The starting design is an antibody Fv modelled against a bacterial DUF2283 domain-containing protein, with both its heavy chain (HC) and its light chain (LC) lying against the target's strands and the loops beside them.

Target sequence: MAEKLIFKYDREADILHIDKCLPYAEQESEEMGDDVVARLNPHTNEIENLEVLFFSARLLRNELLELPVIAEFQFAGRQVSGLAGH

Starting Fv: VH: EVQLVESGGGLVQPGGSLRLSCAASGFTFSDYEMHWVRQAPGKGLEWVAYIIPSEDDTYYADSVKGRFTISADTSKNTAYLQMNSLRAEDTAVYYCARTGDEGYIIYRGFHYWGQGTLVTVSS VL: DIQMTQSPSSLSASVGDRVTITCRASQSIFVYLAWYQQKPGKAPKLLIYSASVLQSGVPSRFSGSRSGTDFTLTISSLQPEDFATYYCQQTNIMPATFGQGTKVEIK

Numbering is sequential along each chain. All structures and binding outcomes here are computed, and none has been checked by experiment.

HC Y50, HC Y59 and LC M94 gather around A25 in a target loop. In CDR-H3, HC Y104 rests on target K8, L22 and P23, HC Y107 hydrogen-bonds to target D10 and H17, and HC R108 forms a salt bridge with D10. Further across the strands, LC Y32 hydrogen-bonds to target E51, and LC N92 to target S29 and R39. This design is the running best to begin with.

The first mutant combines LC V53F with LC M94I, and predicted affinity is much lower. LC V53, in CDR-L2, lay against target E12, and LC M94, in CDR-L3, against target A25. The mutant has no reliable placement, so its contacts are unknown. A bulky ring or a branched side chain might crowd those loops, but either mutation could be responsible.

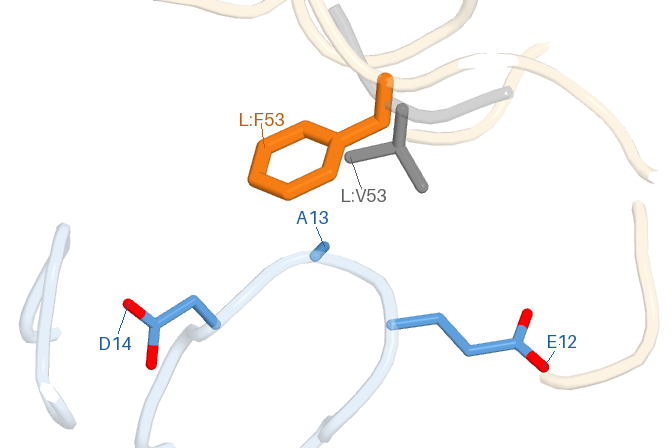
LC V53F near target E12, A13 and D14, with the old side chain gray, the new one orange and target residues blue. Here and below, any dashes link polar atoms that lie close in one sampled model; some don't hold up in repeat predictions, and the text doesn't count them.

LC F30I with LC N92Q is predicted to weaken binding sharply. LC F30, in CDR-L1, covered target E31 and V37, while LC N92 bonded to target S29 and R39. The model cannot settle on a new arrangement. Isoleucine offers less flat surface than phenylalanine, and glutamine moves the amide one carbon further out, which could spoil its hydrogen-bond geometry.

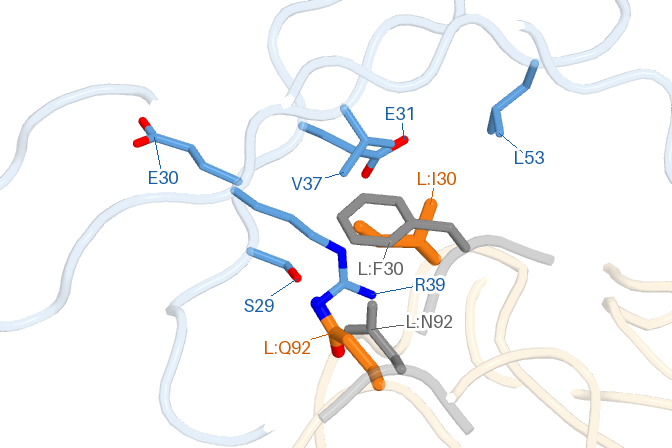
LC F30I and LC N92Q with target S29, E30, E31, V37, R39 and L53.

Pairing HC Y59H with LC F30Y lowers predicted affinity. HC Y59, in CDR-H2, lay across target A25 and E26, and histidine is smaller and more polar. Tyrosine at LC 30 adds a hydroxyl to the ring that met target E31 and V37. Both could disturb packing, though the modelled complex is too uncertain to tell.

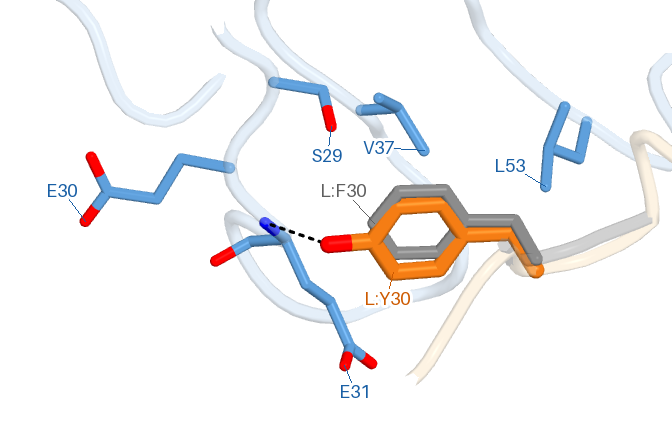
LC F30Y beside target S29, E30, E31, V37 and L53.

With HC I52F and HC E102Y, predicted affinity is essentially unchanged. HC I52, in CDR-H2, had no consistent partner, whereas phenylalanine reaches target L22. HC E102, in CDR-H3, only grazed target K8, whereas tyrosine lies against K8 and D10 and hydrogen-bonds to the target Y9 backbone. The added contacts bring no net gain, and the starting design remains the running best.

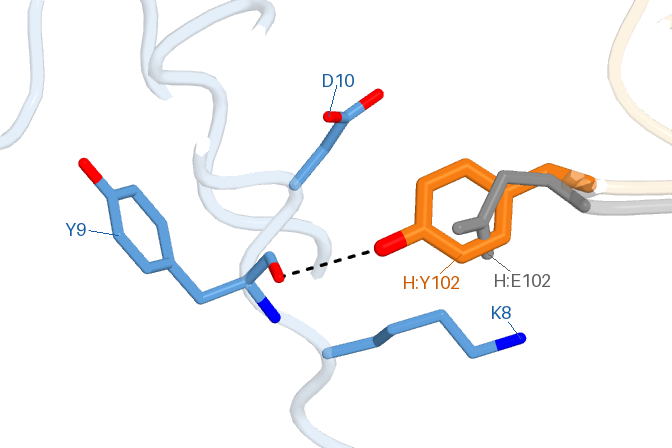
HC E102Y next to target K8, Y9 and D10.

HC R108Y plus LC S50K gives a large drop in predicted affinity. Tyrosine cannot reproduce the salt bridge from HC R108 to target D10. Lysine puts a long, charged side chain in CDR-L2, where serine just brushed the nonpolar target A13 and I15. Both are plausible costs, but there is no dependable structure to separate them.

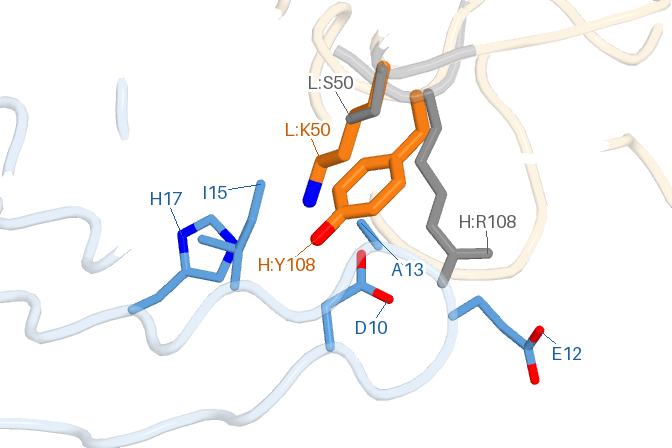
HC R108Y and LC S50K, overlaid on the earlier design's pose, with target D10, E12, A13, I15 and H17.

LC Y32Q together with LC N92W is predicted to weaken binding greatly. LC Y32, in CDR-L1, did two jobs, with its ring on target I15 and its hydroxyl bonded to target E51. Glutamine lacks that ring, and tryptophan may be too large for the polar site by target S29 and R39. These are inferences, since the mutant finds no convincing fit.

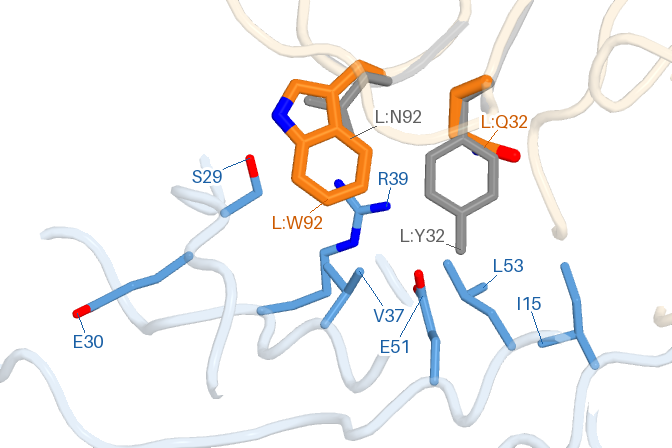
LC Y32Q and LC N92W, overlaid on the earlier design's pose, with target I15, S29, E30, V37, R39, E51 and L53.

HC I52F returns alongside HC I105F, and predicted affinity is higher. The contacts explain little of this. HC 52 has no consistent partner before or after, and HC 105, in CDR-H3, trades a light touch on target K8 for one on P23. Elsewhere, HC D57 gains a hydrogen bond to the target A25 backbone, so the rings may help indirectly by adjusting the loops. Both mutations are carried into the new running best.

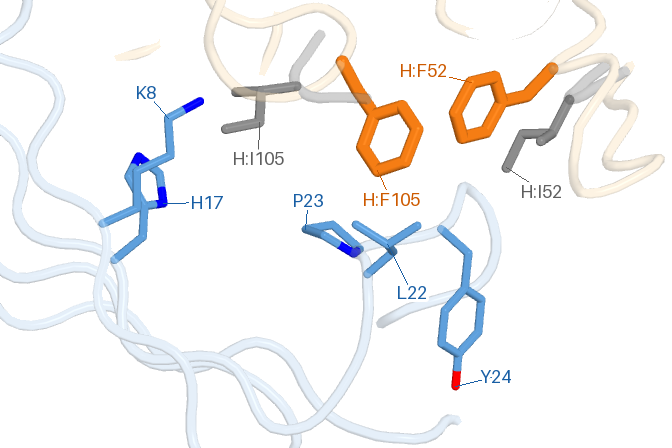
HC I105F and HC I52F near target K8, H17, L22, P23 and Y24.

Predicted affinity falls steeply for HC Y104N with LC N92Q. In the running best, HC Y104 stacks on target P23, a ring-on-proline contact that asparagine is poorly suited to replace. LC N92Q again lengthens the side chain facing target S29 and R39. No trustworthy complex emerges. Glutamine has now appeared in two large losses, which makes it suspect without isolating it.

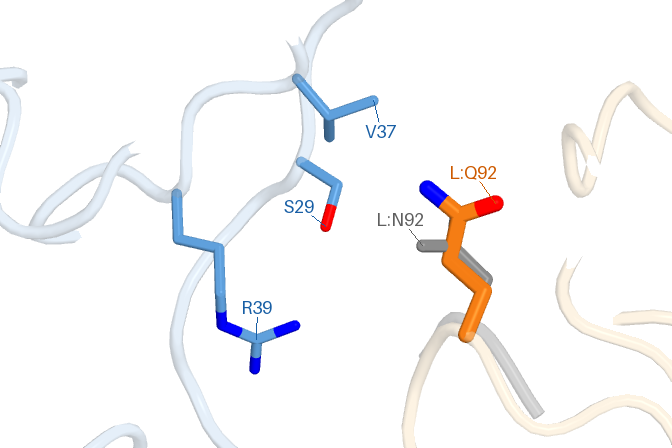
LC N92Q with target S29, V37 and R39.

HC Y107F and LC M94V leave predicted binding about where it was. Without its hydroxyl, HC 107 loses the hydrogen bonds to target D10 and H17, and the ring shifts from target A13 and I15 toward P23 and R39 while staying on H17. LC V94 still meets target A25. The HC D57 hydrogen bond goes, but HC F105 picks up target Y24 and LC V53 picks up target A13, so new packing may offset the polar losses. Neither mutation is kept.

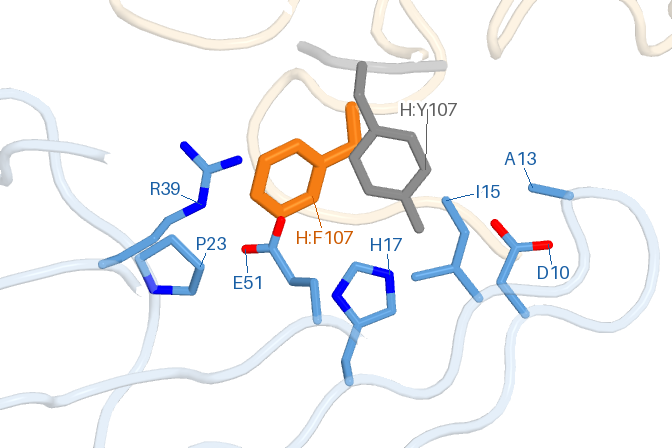
HC Y107F among target D10, A13, I15, H17, P23, R39 and E51.

The combination of HC E55I and LC M94G is predicted to strengthen binding. In CDR-H2, glutamate lay against target L22, and isoleucine covers both L22 and Y24, a more natural match for that hydrophobic pair. Glycine gives up side-chain packing on target A25 and forms a backbone-to-backbone hydrogen bond with it, perhaps because the loops can approach more closely. HC D57 loses its own bond to A25. Either mutation could supply the gain, and both join the running best.

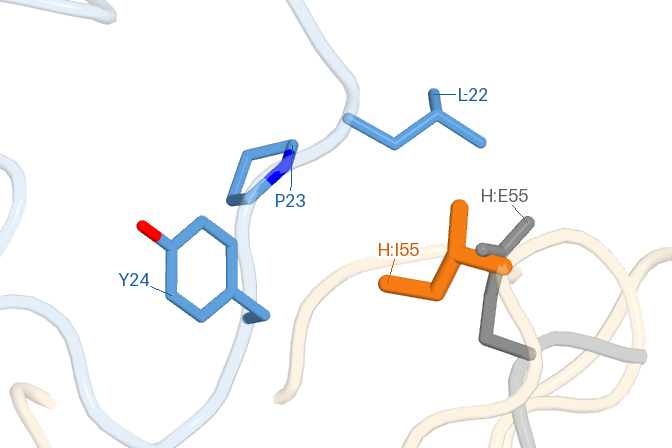
HC E55I beside target L22, P23 and Y24.

For HC R108K with LC N92Y, predicted affinity is far lower. HC R108 now forms salt bridges with both target D10 and E12. Lysine keeps the charge but lacks the broad guanidinium group that can span neighboring carboxylates. Tyrosine, like tryptophan, may be too big for the site by target S29 and R39. With the mutant's position unresolved, the blame cannot be divided.

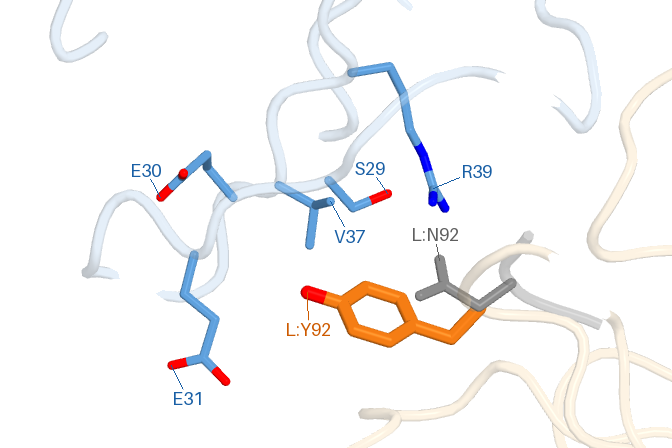
LC N92Y near target S29, E30, E31, V37 and R39.

HC Y59K with HC Y107F is predicted to weaken binding. Tyrosine at HC 59 covered target A25 and E26, but lysine only skims E26 and forms no salt bridge despite the opposite charge. HC F107 again loses the hydrogen bonds to target D10 and H17, lying instead on H17, P23, R39 and E51. Since HC Y107F was tolerated earlier, losing the HC 59 ring is the likelier cause, although the background differs.

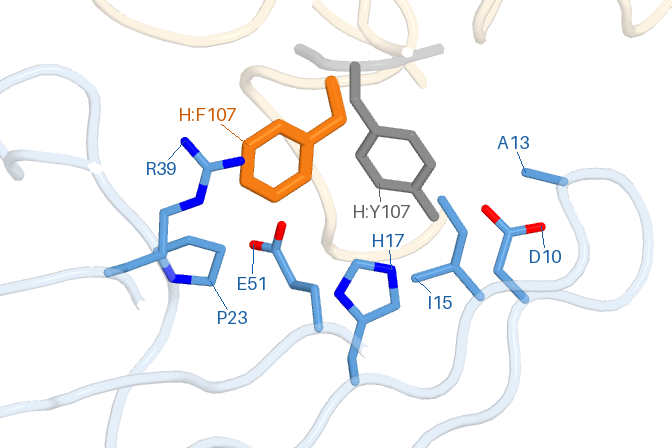
HC Y107F with target D10, A13, I15, H17, P23, R39 and E51.

Introducing HC T58N and LC Y32N lowers predicted affinity. HC 58, in CDR-H2, stays at the fringe of target E26 either way. LC N32 loses both the packing on target I15 and the hydrogen bond to E51, and merely brushes R39. HC F105 also comes off target P23. The contacts point mainly to LC 32, where asparagine seems too short to stand in for tyrosine.

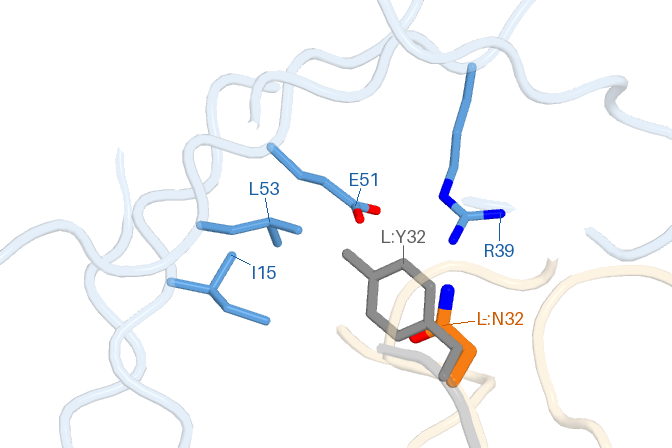
LC Y32N near target I15, R39, E51 and L53.

HC S54D paired with LC Y32K also has lower predicted affinity than the running best. HC 54, in CDR-H2, loses its faint contact with target L22. LC K32 does form a salt bridge with target E51, but it sits near the positive R39 and leaves I15. Packing also disappears between LC F30 and target E30, LC V31 and target L53, and HC F105 and target P23. A salt bridge beside a like charge appears to be a poor trade for the ring.

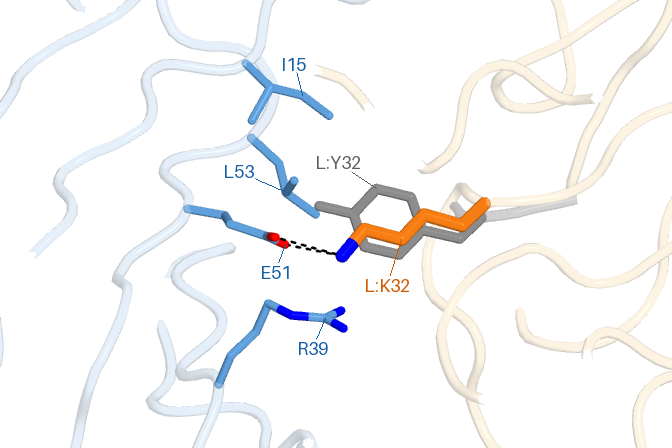
LC Y32K with target I15, R39, E51 and L53.

HC Y50I plus HC E102D is predicted to weaken binding. In CDR-H2, isoleucine still touches target A25 but cannot make tyrosine's hydrogen bond to its backbone, and HC Y59 slips off A25 too. HC E102 forms a salt bridge with target K8 in the running best, despite the nearby target D10, while the shorter aspartate hardly reaches K8. Each mutation removes a polar contact, so both may contribute.

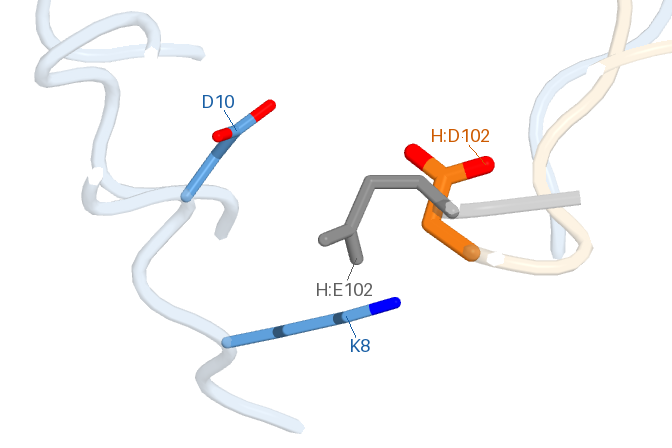
HC E102D beside target K8 and D10.

With HC S54V and LC N92H, predicted affinity rises. Valine, like serine, only grazes target L22. Histidine keeps the hydrogen bond to target S29 and the backbone-mediated bond to R39, and adds packing on S29. The other bond to R39 is lost, as is LC F30's contact with target E30. A compact polar ring may fill this site where longer or larger side chains struggle, though valine's share is unknown. Both mutations enter the running best.

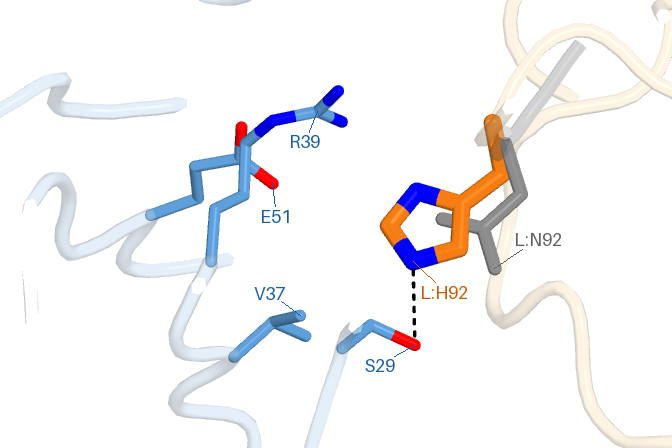
LC N92H with target S29, V37, R39 and E51.

HC E33Y with LC S52T brings predicted affinity down. HC 33, in CDR-H1, goes from no regular contact to a hydrogen bond with the target P23 backbone, while LC 52, in CDR-L2, stays clear of the target. HC I106 and LC Y49 gain packing on target Y24 and E12, respectively. However, HC I55 leaves Y24 and HC Y107 loses its bonds to target D10 and H17, suggesting that the new ring displaces established contacts.

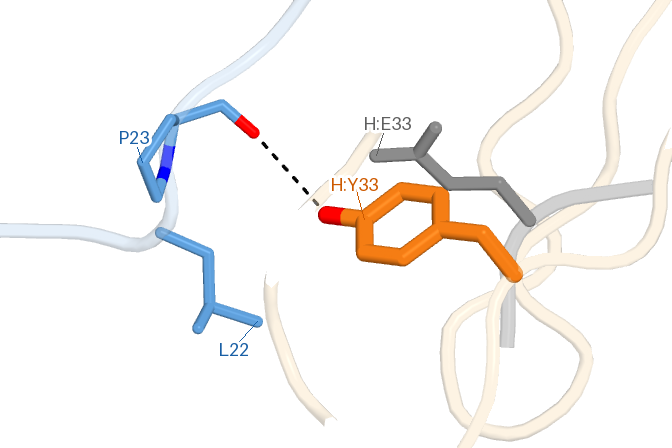
HC E33Y near target L22 and P23.

The best design overall carries HC I52F, S54V, E55I and I105F with LC N92H and M94G. Its predicted affinity is much higher than that of the start, with moderate confidence in the modelled interface.

Final Fv: VH: EVQLVESGGGLVQPGGSLRLSCAASGFTFSDYEMHWVRQAPGKGLEWVAYIFPVIDDTYYADSVKGRFTISADTSKNTAYLQMNSLRAEDTAVYYCARTGDEGYFIYRGFHYWGQGTLVTVSS VL: DIQMTQSPSSLSASVGDRVTITCRASQSIFVYLAWYQQKPGKAPKLLIYSASVLQSGVPSRFSGSRSGTDFTLTISSLQPEDFATYYCQQTHIGPATFGQGTKVEIK

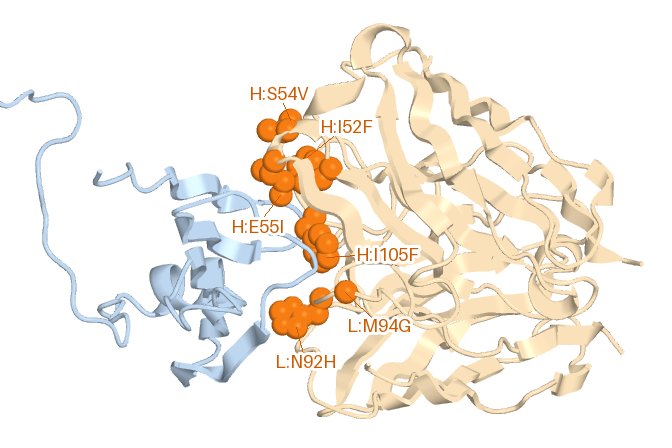
The final complex, with the target pale blue, the binder pale orange and side chains that differ from the start as orange spheres.

For this target, the predictions favor hydrophobic cover on the loop from L22 to A25, supplied by HC F52, I55, Y104 and F105. They favor tyrosines at HC 50 and 59 around target A25, and a glycine at LC 94 that bonds to its backbone. On the charged patch, they favor HC R108 against target D10 and E12, and HC E102 reaching target K8. HC Y107 sits between target D10 and H17, though phenylalanine was tolerated there in one pairing.

Across the strands, the preferred residues are LC F30 on target E31 and V37, LC Y32 linking target I15 and E51, and histidine or asparagine at LC 92 beside target S29 and R39. The predictions argue against glutamine or large aromatics at LC 92, replacing HC R108, swapping out the rings at HC 50, 59 and 104 or LC 32, and adding contacts that displace existing ones. Because every mutant carried paired mutations, these preferences are firmest where a position was tried repeatedly.